# Design review: a nanobody against a DUF4248 domain-containing protein

The target was a DUF4248 domain-containing protein from Bacteroidales, possibly one domain of the full protein.

Target sequence: MRKQSKVFIKKTFYYMNEPNFRIRPYSKRELAKLYFPDTNNEESAIANLRNLMKHNPDLITELKKAYYKPHNKTFTPKQTGIIVQYLGEP

Starting nanobody (VHH): QVQLQESGGGLVQPGGSLRLSCAASGFPFGYAAMSWVRQAPGEGREWVSTISHSGRSTYYADSVEGRFTIARDNVKNTLYLLMDSLKSDDTAVYYCARGSGSRRRGEYKYWGQGTQVTVSS

Structure prediction before any mutation:
């Protein structure tokens, strides 16, 4: 589903004129910015995302099953999907 | 120790409105997506709506789009479903659940007891 001139008909994932969030690879920096758009400092945004994830223990368990390591700079599409399952789309 | 308690159901006429509430405790409410799911008599569960942890993103099933509004208050740890233009097909027990809806592969681990909504024809 995409967002474009259809904003007046549907609000599910196609809200407003902006592109829809898509499940794909994201850097931690990129995903953190999407979840915390008002946090100017990127390291603070990353820390906030880490804090959100940490407060969802099942999310962490599923990420580990999907080969996530804390030192990695990126999330695979599968890892991004797991994150969205617990936090919702940004 | 996760607890979800729905309220606000009742009997309404077609075209009427209701506001459902779900009080949450035992987990950091503002850190999780939340969903509404309903079950009509003799039917399977049907996803209704999902809201992201912050409330910035909301999603609706086609059957309720434009009539229902999901909202959350992360200070009061409460989830809401504002239902307008109710139809007899909306008659169901409504549950709040932790996690994203059917458009994601989420399996809901935590549910409330439900609140009955009846739209008399």
């Amino acid at each position: 589903m995409r967002k474009q001139s259809k904003v007046f008909i549907k609000k599910t994932f196609y809200y407003m004129n902006e592109p829809n969030f898509r499940i794909r690879p994201y850097s931690k920096r990129e995903l953190a910015k999407l979840y915390f758009p008002d946090t100017n400092n990127e390291e603070s945004a990353i820390a906030n995302l880490r804090n959100l994830m940490k407060h969802n223990p099942d999310l962490i368990t599923e990420l580990k099953k999907a080969y996530y390591k804390p030192h990695n700079k990126t999330f695979t599409p599968k890892q991004t999907g797991i994150i969205v399952q617990y936090l919702g789309e940004p | 120790q996760v607890q979800l308690q729905e309220s606000g159901g009742g009997l309404v006429q077609p075209g009427g409105s209701l506001r459902l509430s779900c009080a949450a405790s035992g987990f950091p409410f503002g850190y999780a997506a939340m969903s509404w799911v309903r079950q009509a008599p003799g039917e399977g569960r049907e996803w209704v709506s999902t809201i992201s942890h912050s409330g910035r993103s909301t999603y609706y099933a086609d059957s309720v789009e434009g009539r229902f509004t999901i909202a959350r208050d992360n200070v009061k740890n409460t989830l809401y479903l504002l239902m307008d233009s109710l139809k007899s097909d909306d008659t169901a027990v409504y549950y709040c659940a932790r996690g994203s809806g059917s458009r994601r592969r989420g399996e809901y681990k935590y549910w409330g007891q439900g609140t009955q909504v009846t739209v008399s024809s």

The site on the target included the helical residues Tyr35, Leu52, His55 and Val84 to Leu87, along with loop residues such as Gly88 to Pro90. Numbering is sequential along each chain and follows no antibody scheme. Every structure and outcome here was predicted, and none was measured.

## The binder's Ala33 and the target's Leu87

The first design made the replacement A33W in CDR1, where Ala33 rested against the target's Leu87 and shared a backbone hydrogen bond with its Tyr86. Due to A33W, the predicted interaction was severely undermined. No reliable binding mode emerged, suggesting that the closely paired backbones left no room for an indole.

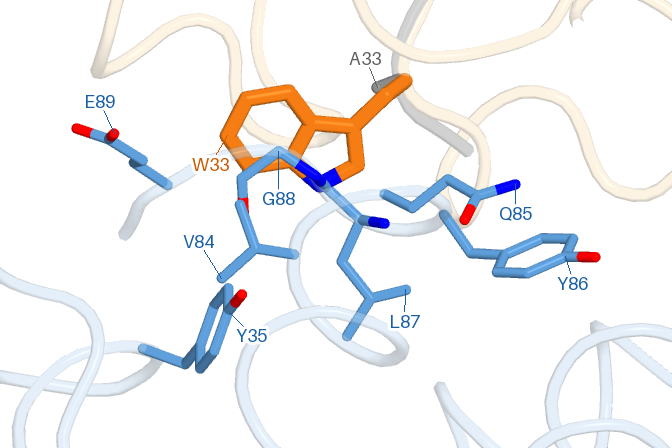
A33W laid onto the earlier pose, with the old side chain gray, the new one orange and target residues, including Tyr86 and Leu87, blue. Each close-up shows one of several predicted models, with close polar atoms joined by dashes; a bond that most other predictions lack is treated as absent in the text.

A33L put a branched aliphatic side chain at the same contact. The result was a looser predicted binder than the starting design, still the best so far. Its placement was also uncertain, so even leucine was probably too large.

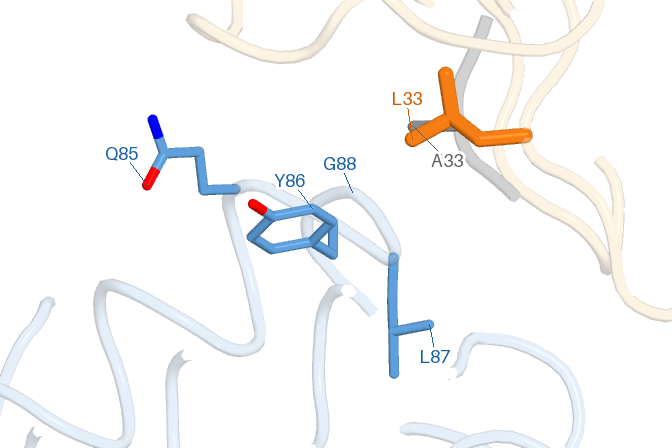
A33L with target residues Gln85 to Gly88.

## CDR2 and CDR3 around the target's C-terminal end

In S52R+R105W+Y108A, the binder's Ser52 had touched the target's Gly88, while Arg105 and Tyr108 in CDR3 had no steady partner. With these replacements in place, the target was predicted to be engaged better than by the starting design, and all three were carried forward.

Arg52 lay against the target's Tyr35 and Pro90 and hydrogen-bonded to the Tyr35 backbone. Trp105 covered the target's Phe21, Ile23, Val84, Gln85 and Glu89, hydrogen-bonding to the last, while Ala108 made no lasting contact. The pose shifted, adding hydrogen bonds from the binder's Tyr59, Arg104 and Glu107 and giving up some contacts of its Pro28, His53 and Arg56. Covering a largely nonpolar patch plausibly helped, but this design alone could not apportion the credit.

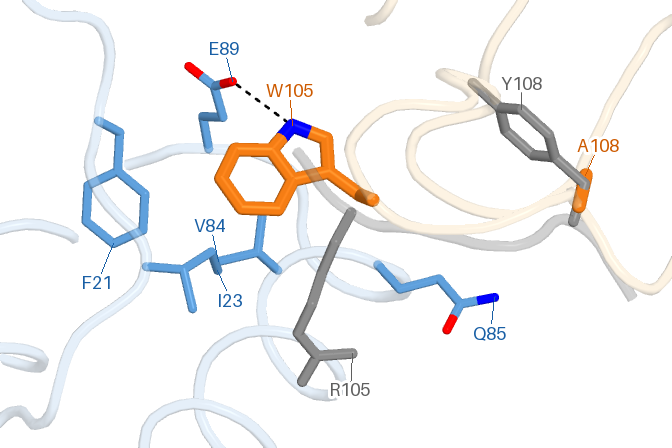
R105W and Y108A with target Phe21, Ile23, Val84, Gln85 and Glu89, the old binder laid onto the new pose.

A33Y+R52K+W105F changed the binder residues facing the target's Leu87, Tyr35 and Phe21, respectively. The combination was expected to lower affinity sharply relative to the best design so far. No dependable complex was obtained. Crowding at position 33 was a likely contributor, though the other replacements may also have hurt.

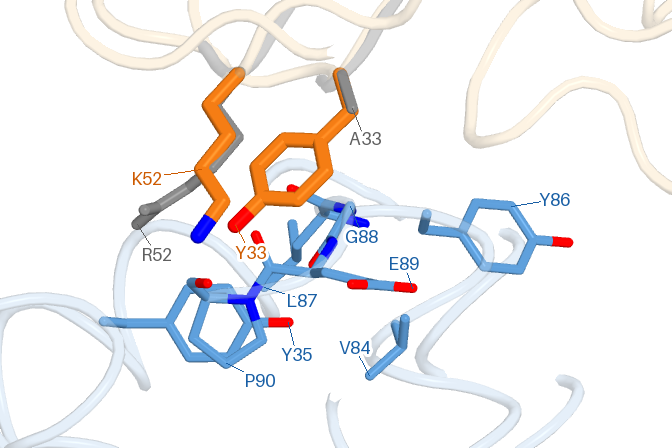
A33Y and R52K on the earlier pose, with target Tyr35, Leu87 and Pro90.

G99S added a side chain to a CDR3 glycine that only grazed the target's Gln85 and Tyr86. Next to the best design so far, this variant was predicted to bind far worse. It could not be placed reliably, perhaps because the loop needed glycine's small size or backbone freedom.

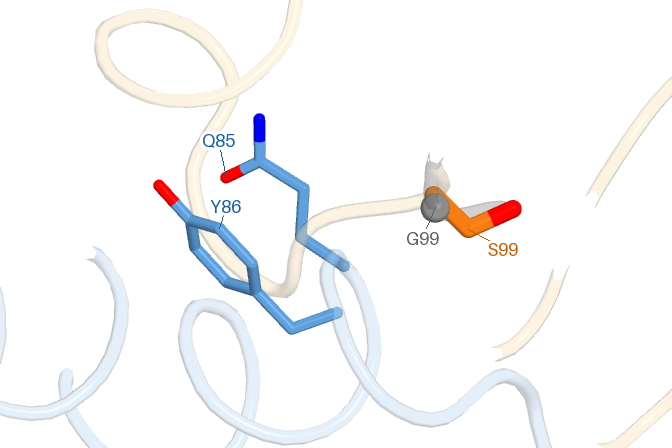
G99S on the earlier pose, with target Gln85 and Tyr86.

H53M+S100Q+E107S replaced the binder's His53, which touched the target's Phe36 and Leu52, and its Ser100 and Glu107, whose backbones hydrogen-bonded to the target's Gln85. Due to these replacements, the modelled interaction was greatly weakened. With no trustworthy structure, the loss could not be traced to any one of them.

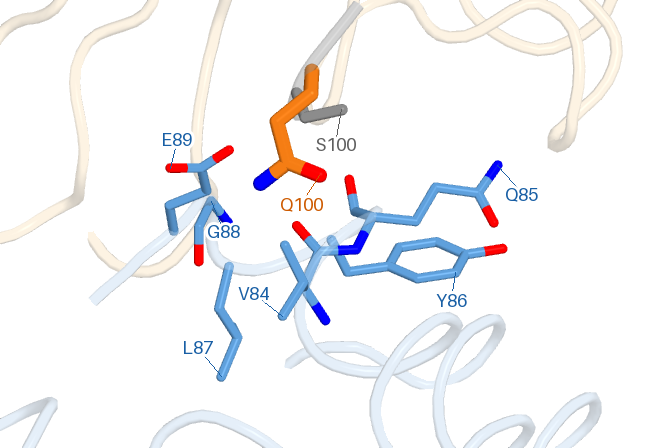
S100Q on the earlier pose, with target Val84 to Glu89.

A33L+R52S+W105R enlarged the alanine beside the target's Leu87 and restored the starting residues opposite its Tyr35 and Phe21. This gave a much looser predicted binder than the best design so far. No convincing pose emerged, and crowding may have compounded the loss of the arginine and tryptophan contacts.

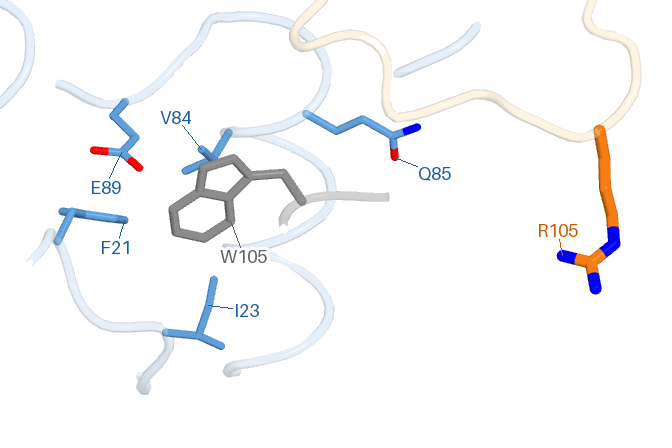
W105R on the earlier pose, with target Phe21, Ile23 and Val84.

## The target's Leu52–His55 and Gln85–Leu87 surfaces

Y31F removed the hydroxyl from the binder's Tyr31, which lay against the target's Leu52 and His55 and made a backbone hydrogen bond to its Asn56. With Y31F in place, the target was predicted to be engaged about as well as by the best design so far. Phe31 kept those contacts, suggesting that the hydroxyl was dispensable. Tyrosine was retained.

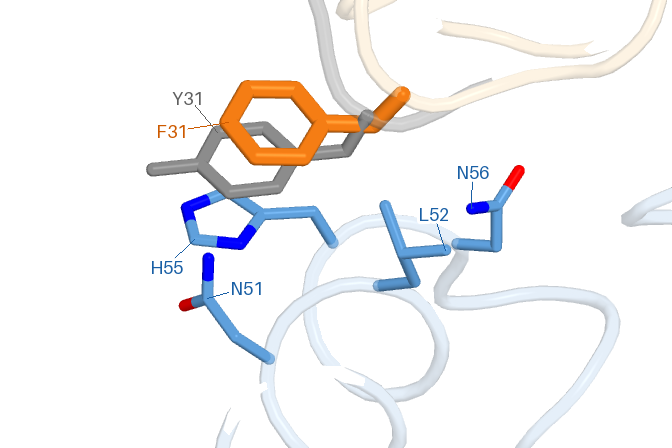
Y31F with target Asn51, Leu52, His55 and Asn56.

S100K lengthened the CDR3 serine that sat against the target's Gln85 and paired with its backbone. This replacement was expected to lower affinity greatly. Lys100 kept those contacts, reached the target's Val84 and formed a salt bridge with its Glu89, but the pose moved. The binder's Trp105 left the target's Phe21 and Ile23, and the binder's Arg104 lost its bond to Phe21. The new charge pair apparently could not repay what it displaced.

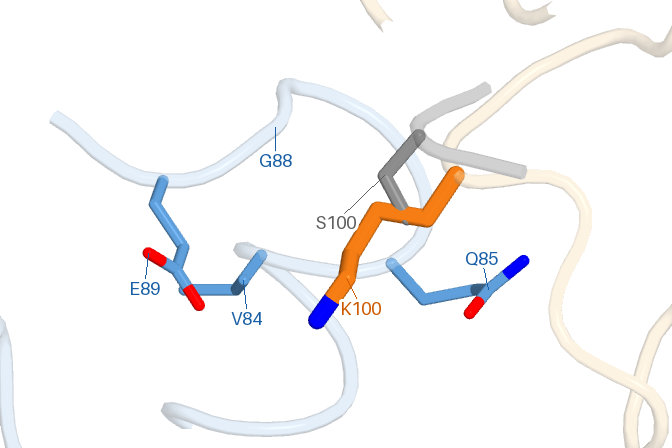
S100K with target Val84, Gln85, Gly88 and Glu89.

Y31S removed the ring lying against the target's Leu52 and His55. Next to the best design so far, the variant was computed to bind far worse. Ser31 kept the His55 and Asn56 contacts but lost Leu52, and the pose shifted, pairing the binder's Lys109 with the target's Glu62. The missing aromatic surface was the likely cost.

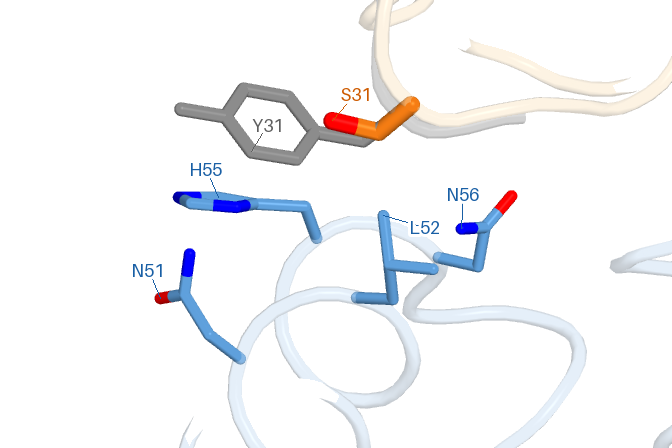
Y31S with target Leu52, His55 and Asn56.

A33W was then made in the best design so far, where Ala33 still met the target's Tyr86 and Leu87. The predicted interaction was badly undermined. Again no credible pose emerged, so the added contacts elsewhere apparently could not offset bulk here.

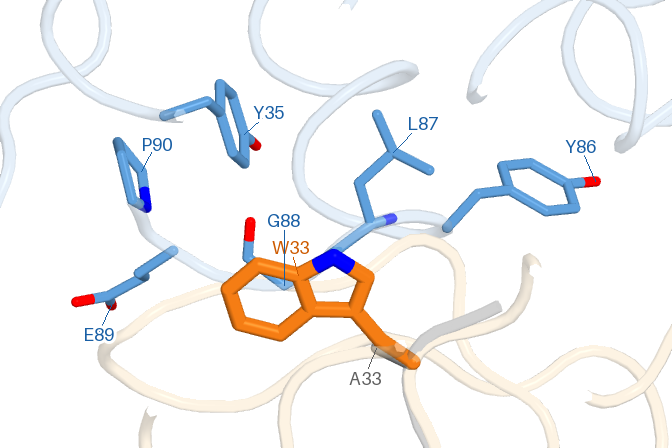
A33W on the earlier pose, with target Tyr35 and Tyr86 to Pro90.

G99P constrained the glycine that skimmed the target's Gln85 and Tyr86. The resulting binder was predicted to be looser than the best design so far. It adopted a different pose, with Pro99 touching the target's Glu89 and bonding to it backbone to backbone. As with serine, the usual loop arrangement seemed to depend on glycine.

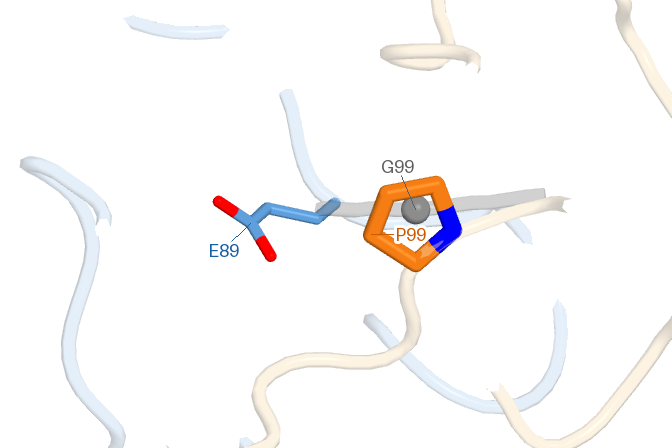
G99P with target Glu89, the old binder laid onto the new pose.

Y31N exchanged the ring on the target's Leu52 and His55 for a small amide. With Y31N in place, modelled engagement was far worse than for the best design so far. Asn31 kept the same partners in a shifted pose, and the binder's Lys109 again reached the target's Glu62. The contacts alone did not explain the loss, though a broad ring probably packed better than a polar amide.

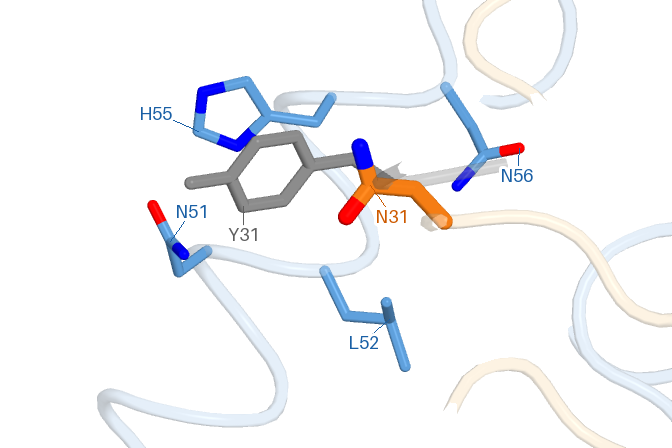
Y31N with target Leu52, His55 and Asn56.

## Around the target's Phe21 and Glu89

W105R alone reverted the tryptophan spanning the target's Phe21, Ile23, Val84, Gln85 and Glu89. This was expected to lower affinity. Arg105 found no stable partner, the pose shifted, and the neighbouring Arg104 lost its bond to the target's Phe21. This isolated a contribution from Trp105, whose indole probably suited the patch by combining nonpolar area with a hydrogen-bond donor.

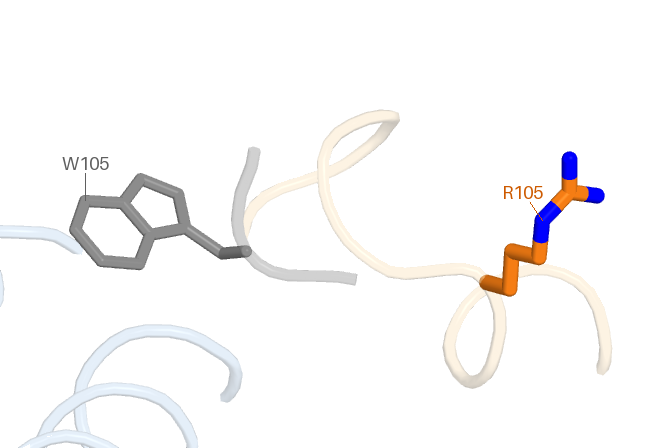
W105R, with the old binder laid onto the new pose.

R104D reversed the charge of an arginine that bonded to the target's Phe21 backbone and formed a salt bridge with its Glu89. Next to the best design so far, the variant was predicted to bind worse. Asp104 held no steady contact in the shifted pose, although the binder's Lys109 gained the target's Glu62. Aspartate was probably too short, and may have been repelled by Glu89.

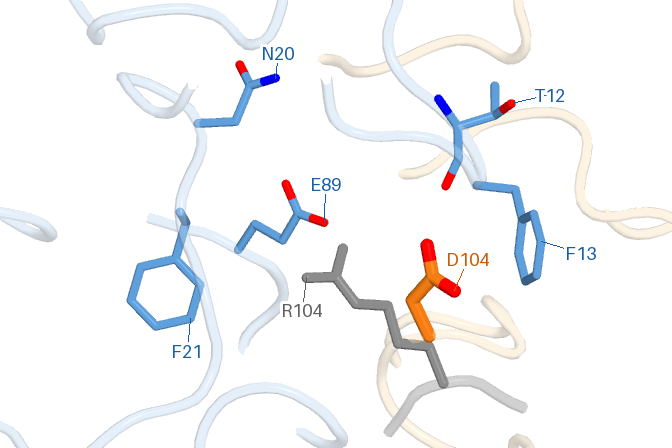
R104D with target Asn20, Phe21 and Glu89.

Y59K replaced a CDR2 tyrosine that hydrogen-bonded to the backbone of the target's Glu89 and Pro90. Due to Y59K, the predicted interaction was reinforced, and the replacement was carried forward. Lys59 lay against Glu89 without those bonds, and the binder's Lys109 formed a salt bridge with the target's Glu62. That bridge had also appeared in poorer designs, so positive charge near the target's acidic end was perhaps the better explanation.

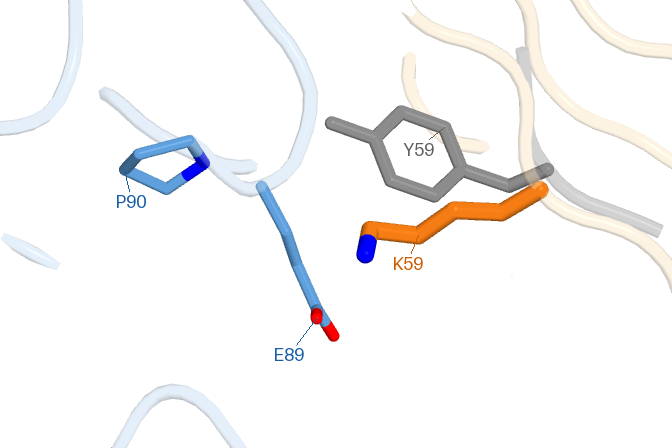
Y59K with target Glu89 and Pro90.

## CDR1 against the target's His55 and Leu87

P28L replaced a proline that now only brushed the target's His55. The result was a tighter predicted binder than the best design so far, and Leu28 was kept. It packed against His55, though the benefit could also have come from lifting proline's constraint on the loop.

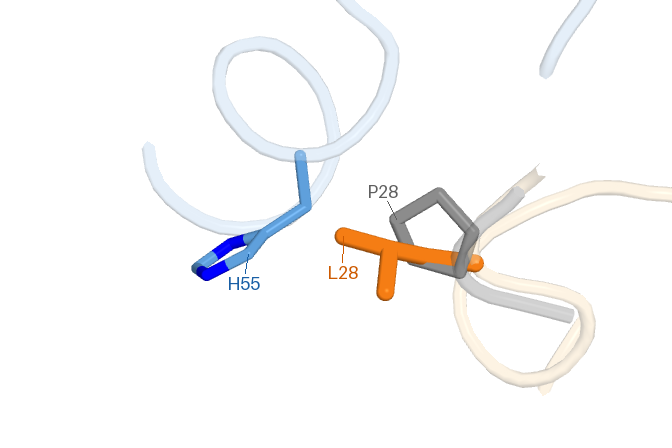
P28L with target His55.

L28A trimmed the leucine resting on the target's His55. With L28A in place, predicted engagement was about equal to that of the best design so far. Ala28 scarcely reached His55, suggesting that removing proline had mattered more than leucine's packing. Leu28 stayed.

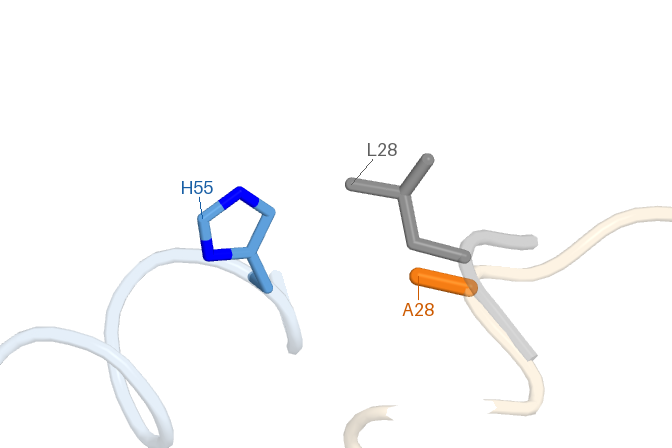
L28A with target His55.

A33Y alone replaced the alanine against the target's Tyr86 and Leu87. It was expected to lower affinity steeply. Like the other enlargements here, it gave no reliable pose, consistent with a lack of space.

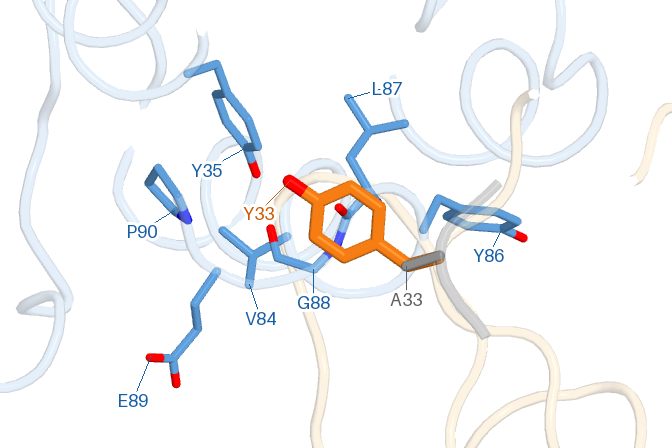
A33Y on the earlier pose, with target Tyr35, Tyr86 and Leu87.

## The interface as a whole

The best design overall carried P28L+S52R+Y59K+R105W+Y108A. It was predicted to bind far better than the start, with a confidently modelled interface.

Final sequence: QVQLQESGGGLVQPGGSLRLSCAASGFLFGYAAMSWVRQAPGEGREWVSTIRHSGRSTKYADSVEGRFTIARDNVKNTLYLLMDSLKSDDTAVYYCARGSGSRRWGEAKYWGQGTQVTVSS

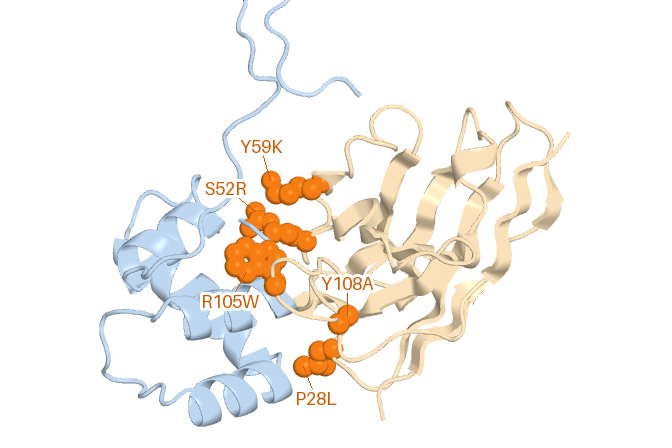
The final complex, with the target pale blue, the binder pale orange and side chains that differ from the start as orange spheres.

The predictions favored small binder residues along the target's Gln85 to Leu87, namely Ala33, Gly99 and Ser100, with Ala33 and Ser100 making backbone hydrogen bonds. Around this centre they favored aromatic side chains: tyrosine or phenylalanine at binder position 31 against the target's Leu52 and His55, and tryptophan at 105 over its Phe21, Ile23 and Val84.

They also favored the positively charged Arg104 and Lys59 near the target's Glu89, and leucine or alanine in place of the binder's Pro28. The binder's Arg52 packed against the target's Tyr35 and Pro90, and the binder's Arg98 and Lys109 paired with the target's Asp58 and Glu62, although none of those binder positions was tested alone.

The predictions argued against enlarging binder positions 33 and 100, replacing Gly99, putting small polar residues at 31, introducing aspartate at 104, or giving up the Trp105 packing in exchange for a salt bridge.